# Mutations in a nanobody directed at a Bacteroidales BRCT domain-containing protein

Target, a BRCT domain-containing protein (possibly a single domain): MDDQPKTNNNYFNQPSEDVLEENEEHLSNYQITQNELENIDLIGKGIVITGNFSIEREEIKTFLMKIGGQIKSGITGKVDFVFAGEDCGWSKIQKINDLNQSKKANIRILNEADLNYLIKKYGI

Starting nanobody: EVKLVESGGGLVQPGGSLRLSCAASGSISDFVRIGWYRQTPGKQRDLVADITILSGINYGDSVKGRFTISRDNTKNTVYLQMNSLKPEDTAVYYCYGAIDIRNQYWGQGTQVTVSS

Backbone model:
Amino acid sequence: MDDQPKTNNNYFNQPSEDVLEENEEHLSNYQITQNELENIDLIGKGIVITGNFSIEREEIKTFLMKIGGQIKSGITGKVDFVFAGEDCGWSKIQKINDLNQSKKANIRILNEADLNYLIKKYGI
Amino acid sequence: EVKLVESGGGLVQPGGSLRLSCAASGSISDFVRIGWYRQTPGKQRDLVADITILSGINYGDSVKGRFTISRDNTKNTVYLQMNSLKPEDTAVYYCYGAIDIRNQYWGQGTQVTVSS
């Protein structure tokens, strides 16, 4: 009996193909627009960082806190922005959709390019 | 198209110094990480030093205190000052830059040889 292991970025669980497609759609639907990014206000806003970025998470946290953001440990109705890097957890994307669909939150998603834009805008 | 070109390698005696330069064809400020790796034959490339877009600096354990990385954004160049060189520093030194986690670029490498 030959089993072919799935090679994937996840060590423990691999979501189904339907869940991956659904999460890709949710990422697209909630992705911050360029106009929103250029006018973003992070002061006092709830922020979650998930997934992999080219720089260390603690560097990202320090930067976002310097420009007024409040880092949260989990995605709740108190979250305004999620910085989603590579291989971010599919369950977190589903939770964002659930909160937004139920109108308990209005969460926008930022990727690494969006983070780099903010670093250049505020960077010293 | 991004190009990274190393220079400054060569032969040096133990205890000597060298300065490596890496010139980028694009804007160096676009890199979230830029720096240096080295490779000896039969081994994987090891981090020597890099600088992040947030100005964080990382050194490999074996070079900390002897090597200094710096950048000059006006010249689109990153430098590696190598002091107190040892025979075990003999390697090909590669310039490395990442624009993001998926877009990474390598120079062709420059040989550094530390020998009597």

The site combined a hydrophobic patch (target I55, F63 and I119) with the loop around target S54 and charged residues including E59, E86 and K120. The nanobody's second binding loop, CDR2, covered the patch, while CDR1 and CDR3 added packing, hydrogen bonds and salt bridges. Numbering is sequential along each chain, not by antibody convention. All structures were predicted, and every outcome was computed from them rather than measured.

## 1. D30Q, D100R, R102S

Binder D30 and R102 had formed salt bridges with target K120 and E86, respectively, and binder D100 had grazed target S54 and E112. The variant came out far behind the starting design in the prediction. It could not be placed reliably, possibly because both charge pairs were removed.

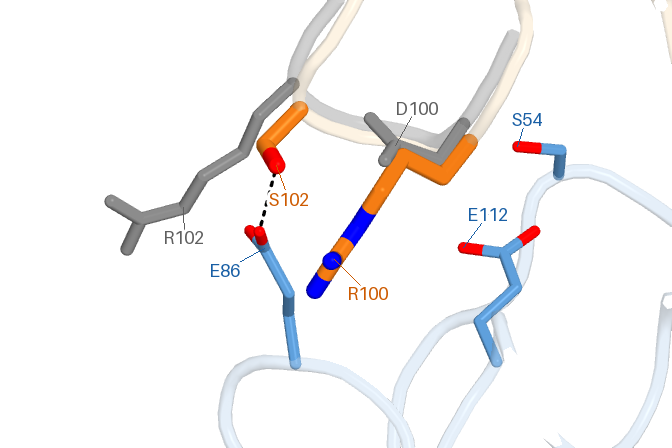
D100R and R102S near target S54, E86 and E112, with old side chains gray, new ones orange and target residues blue. These views use one predicted model apiece and draw its polar contacts as dashes; the discussion ignores those that don't recur across predictions.

## 2. I53V, L54S, D100E

Binder I53 had rested against target I55 and I119, and binder L54 against those residues plus E59 and F63; D100 had made only slight contact. The prediction put this variant far behind the start. No dependable pose emerged. Smaller side chains, one of them polar, may have left the hydrophobic patch poorly covered.

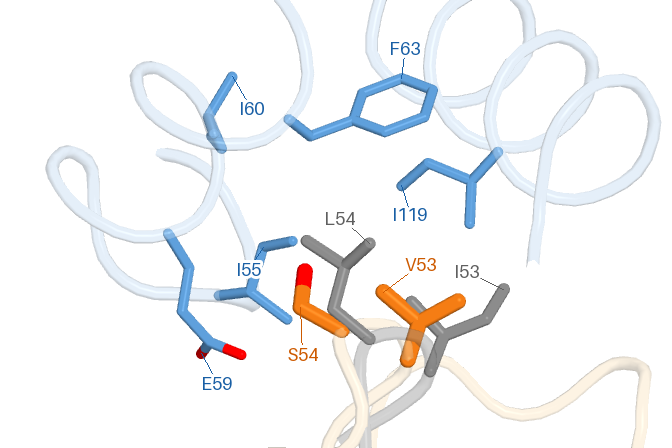
L54S and I53V, overlaid on the earlier pose, with target I55, E59, F63 and I119.

## 3. V32S, L54V, D100R

These mutations replaced binder V32, which lay against target S54, along with the patch-covering L54 and the lightly engaged D100. The result fell far behind the start, with its binding mode unresolved. Lost nonpolar surface was a plausible cause, although the charge reversal could also have contributed.

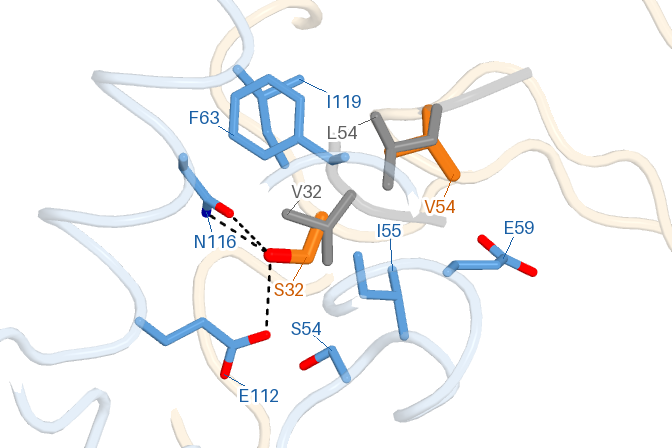
L54V and V32S among target S54, I55, F63 and I119.

## 4. N58R

Binder N58, in CDR2, had no consistent contact with the target. With arginine there, the design came out ahead in the prediction and became the running best. R58 formed a salt bridge with target E56, as did binder R33, and binder V32 gained packing against target I55 and N116. A long, positive side chain probably suited this acidic edge of the site.

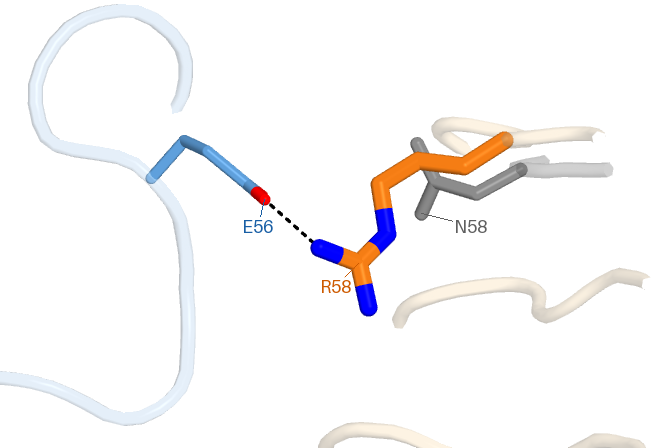
N58R beside target E56.

## 5. T52G

In the running best, binder T52 both leaned on and hydrogen-bonded to target E59. The glycine variant came out behind. G52 kept no steady contact, binder R33 lost its bonds to target S54 and E56, and binder V32 left target N116. The threonine therefore appeared to support CDR1 contacts as well as its own.

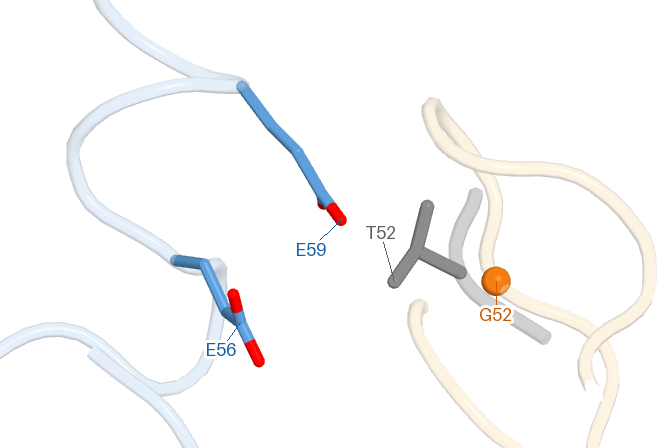
T52G with target E56 and E59.

## 6. D30E, V32H, R102A

Binder D30 and R102 had paired with target K120 and E86, while binder V32 sat against target I55 and N116. This combination finished far behind the running best and lacked a credible pose. Alanine could not preserve a salt bridge, and histidine may have fitted poorly in the valine's space.

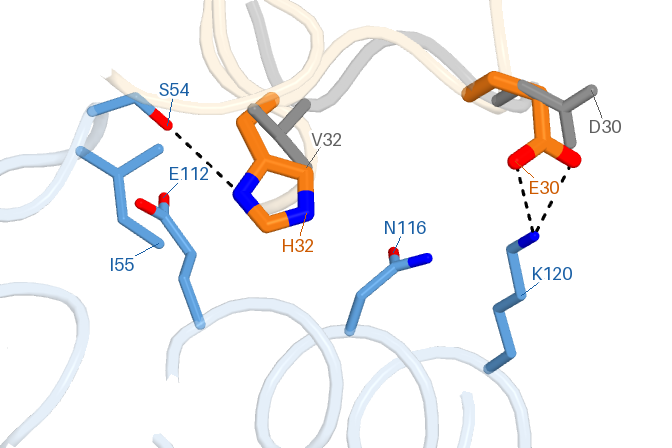
V32H and D30E near target I55, N116 and K120.

## 7. S29L, V32Q, I53F

Binder S29 had only brushed target K120, whereas binder V32 contacted target I55 and N116, and binder I53 contacted target I119 and K120. In the prediction, the variant trailed far behind. Its placement was uncertain, so crowding by the larger side chains remained only a possible explanation.

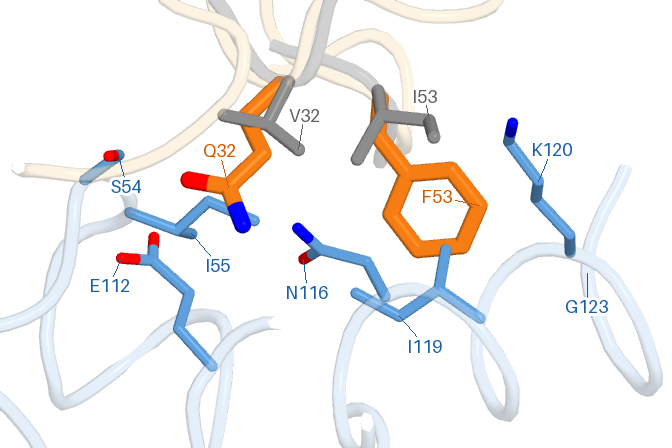
V32Q and I53F, superimposed on the earlier pose, with target I55, N116, I119 and K120.

## 8. S29A, V32Y, L54M

Alongside the peripheral S29, this variant changed binder V32 and L54, which both touched target I55. It came out far behind the running best, and no reliable complex was modelled. Tyrosine may have been too large, and flexible methionine may have matched the patch less well than leucine.

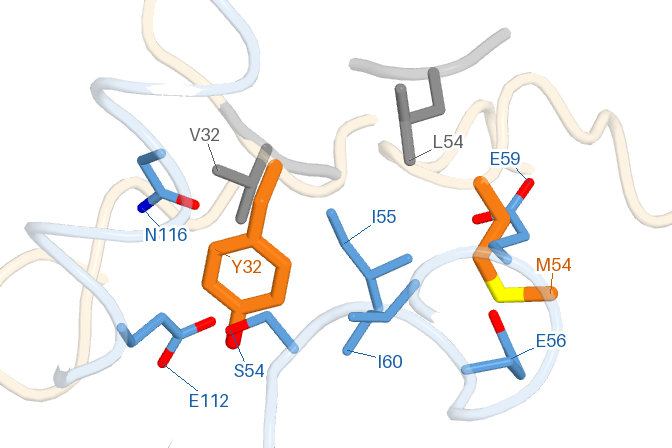
L54M and V32Y, laid onto the earlier pose, near target I55, E59 and N116.

## 9. V32I, T52I, G56F

Binder V32 had packed against target I55 and N116, while binder T52 and the G56 backbone hydrogen-bonded to target E59. The prediction left this variant far behind, without a trustworthy pose. Isoleucine lacks threonine's hydroxyl, and the added bulk could have disturbed the fit around target E59.

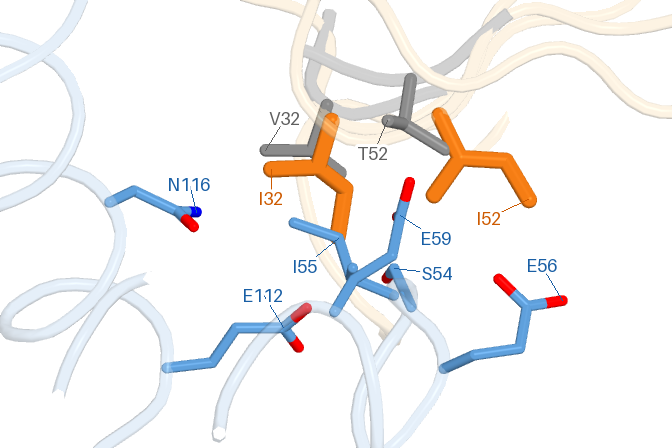
V32I and T52I, overlaid on the earlier pose, with target I55, E59 and N116.

## 10. V32L

Only binder V32, the neighbor of target I55 and N116, was changed. Leucine came out behind valine. L32 retained target N116 but exchanged I55 for S54 and E112. Binder D30 gained a backbone hydrogen bond to target N116, while binder D100 lay close to the similarly charged target E112. Lost hydrophobic packing and charge repulsion may have outweighed the new bond.

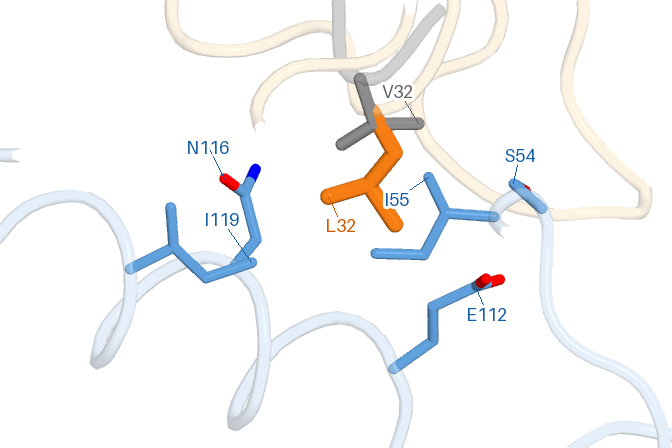
V32L among target S54, I55, E112 and N116.

## 11. S29A

Binder S29 lay at the rim, in marginal contact with target K120. The alanine variant finished about level with the running best and was not carried forward. A29 made the same faint contact, suggesting that the serine hydroxyl contributed little.

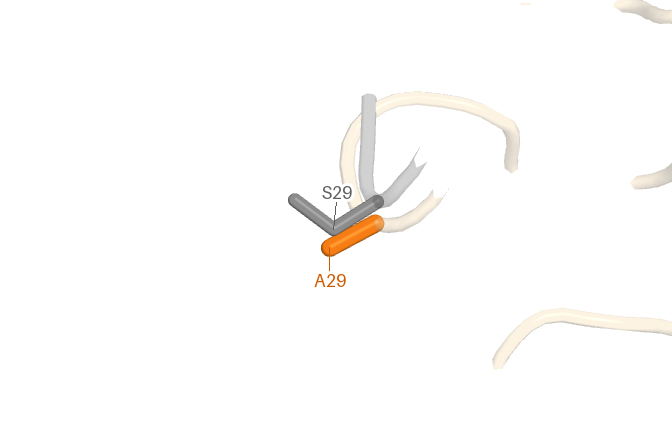
S29A, with no target residue near enough to draw.

## 12. S55T, G56L, R102K

Binder S55 had skimmed target E59, the binder G56 backbone had hydrogen-bonded to it, and binder R102 had paired with target E86. The variant fell behind in the prediction. K102 preserved the salt bridge and packing, T55 grazed target I124, and binder T52 gained contact with target I55. L56 packed against target E59 without the backbone bond, a loss that may explain the setback, although no mutation was isolated.

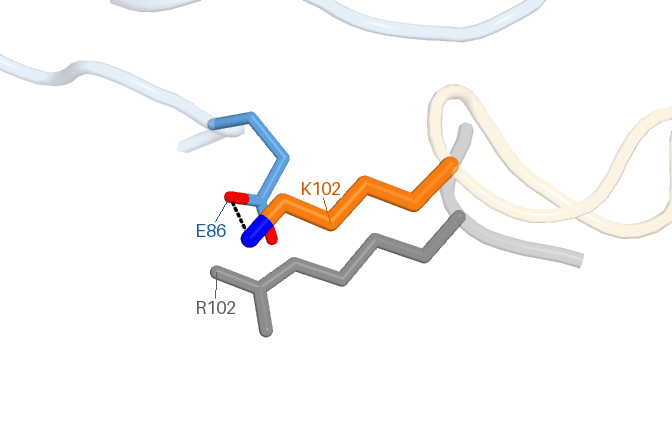
R102K beside target E86.

## 13. R33K, L54F, A98R

Binder R33 had engaged target E56 and the target S54 backbone, binder L54 had covered the hydrophobic patch, and binder A98 had just reached target S54. Together the mutations put the design far behind, with no well-defined pose. Lysine may not have reproduced arginine's bonding geometry, or phenylalanine may have crowded the patch.

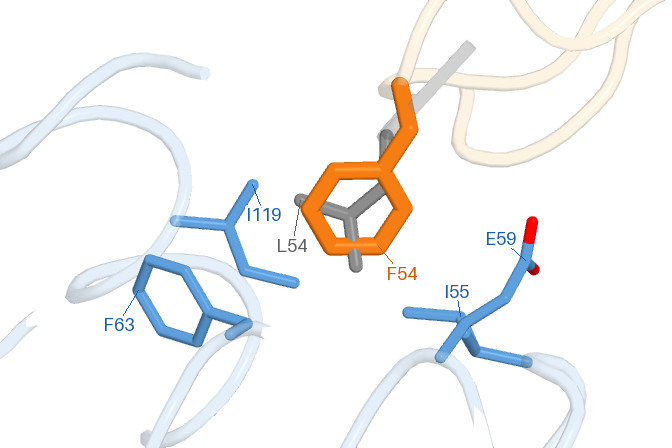
L54F with target I55, E59, F63 and I119.

## 14. S29I, S55D, I101L

Binder S29 and S55 had lightly touched target K120 and E59, respectively. Binder I101 had rested on target N52, F53 and E86, with backbone hydrogen bonds to target S54 and E112. This variant came out ahead and became the running best. L101 added packing against target S54 but lost the E112 bond, while I29 and D55 stayed marginal. Leucine may have fitted the target loop better, though its effect was not isolated. Binder R58 lost its salt bridge to target E56, so that pair appeared dispensable.

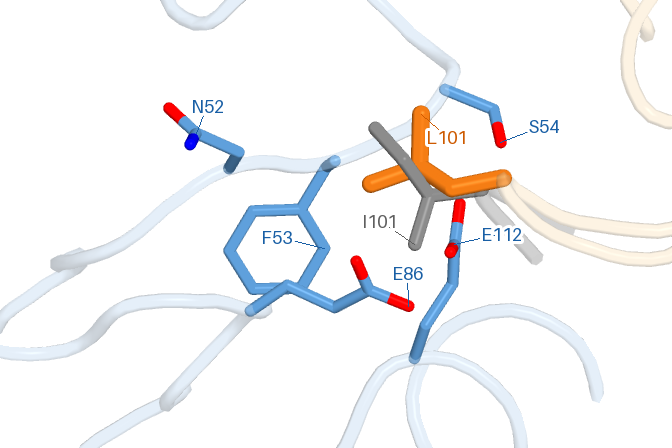
I101L among target N52, F53, S54, E86 and E112.

## 15. D30E, T52I, D100R

Binder D30 had paired with target K120, binder T52 had bonded to target E59, and binder D100 had brushed target S54 and E112. Against the new running best, the variant landed far behind and had no convincing pose. Each mutation had appeared in an earlier combination that also fell far behind, but none had been tested alone.

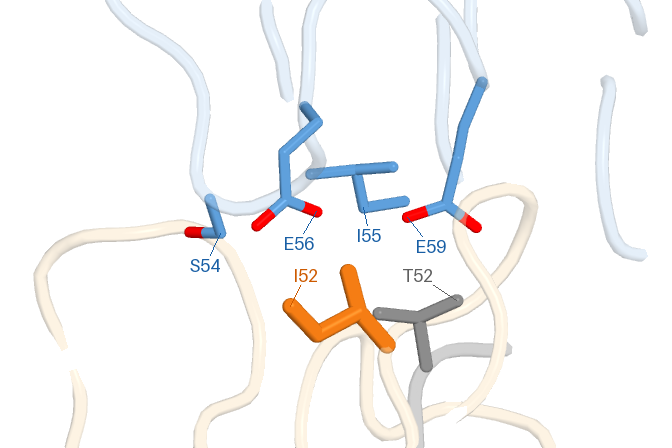
T52I, superimposed on the earlier pose, with target S54, I55, E56 and E59.

## 16. D55G, A98R, Q104G

Binder D55 had scarcely touched target E59, and binder A98 and Q104 had no persistent target contact. The prediction placed this variant ahead, making it the running best. The mutated residues gained no contacts, but binder I29 and I53 now packed against target I124. Direct contacts did not explain the gain; altered loop shape or removal of a negative charge near target E59 may have helped.

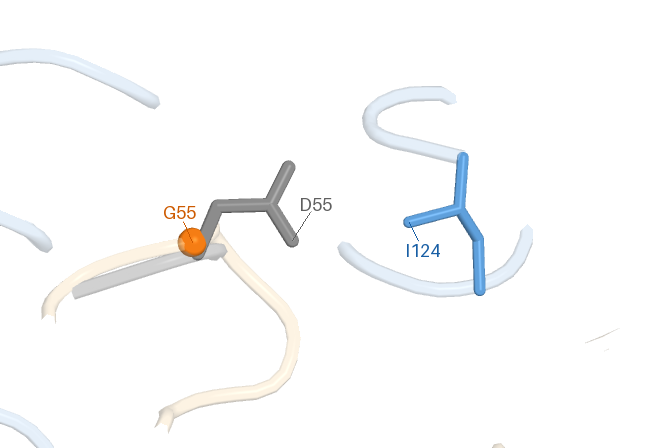
D55G with target I124.

## 17. G56D, R58Y, R98Y

The binder G56 backbone had bonded to target E59, binder R58 had grazed target E56, and binder R98 had no stable contact. The variant came out far behind the running best and could not be positioned with confidence. Adding an acid and removing two arginines probably made the binder less compatible with this glutamate-rich surface.

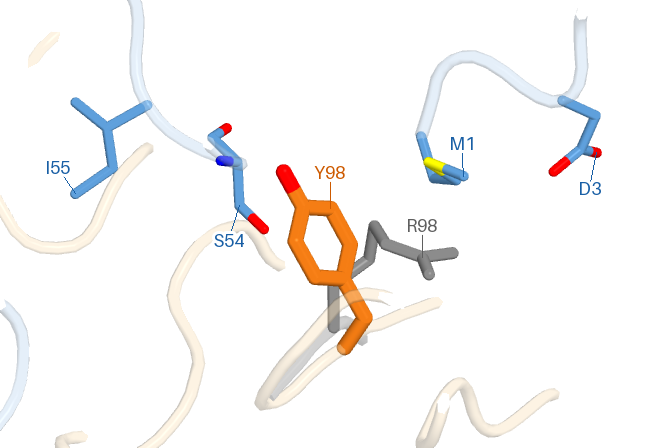
R98Y, laid onto the earlier pose, with target M1, D3, S54 and I55.

## The final design and what the target favored

Variant 16 was the overall best, carrying S29I, S55G, N58R, A98R, I101L and Q104G relative to the start. It came out far ahead of the starting design, with a confidently predicted interface.

Final nanobody: EVKLVESGGGLVQPGGSLRLSCAASGSIIDFVRIGWYRQTPGKQRDLVADITILGGIRYGDSVKGRFTISRDNTKNTVYLQMNSLKPEDTAVYYCYGRIDLRNGYWGQGTQVTVSS

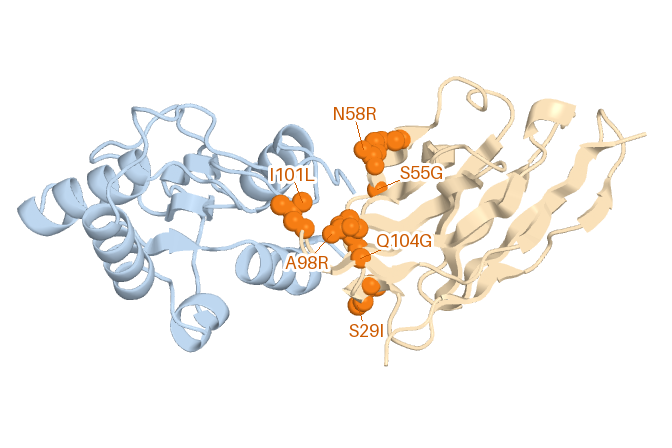
The final complex, with the target pale blue, the binder pale orange and side chains that differ from the start as orange spheres.

The predictions favored a core of medium-sized aliphatic side chains: binder V32, I53 and L54 over target I55, F63 and I119, extended to target I124 by binder I29 and I53. Valine was preferred to leucine at position 32. In CDR3, the best design used L101 to cover target N52, F53 and S54, with backbone hydrogen bonds from binder I99 and L101.

Around that core, the favored designs kept complementary polar groups: binder T52 and the G56 backbone at target E59, binder R33 at target S54 and E56, binder D30 at target K120, and a positive residue at binder position 102 facing target E86. N58R was the only mutation to improve the prediction when tested alone, while rim positions 29 and 55 tolerated varied side chains.

The predictions argued against removing the T52 side chain or enlarging V32. Resizing binder I53 or L54, replacing G56 or D100, and removing the salt bridges to target K120 and E86 also looked unfavorable, although that evidence came only from combined mutations.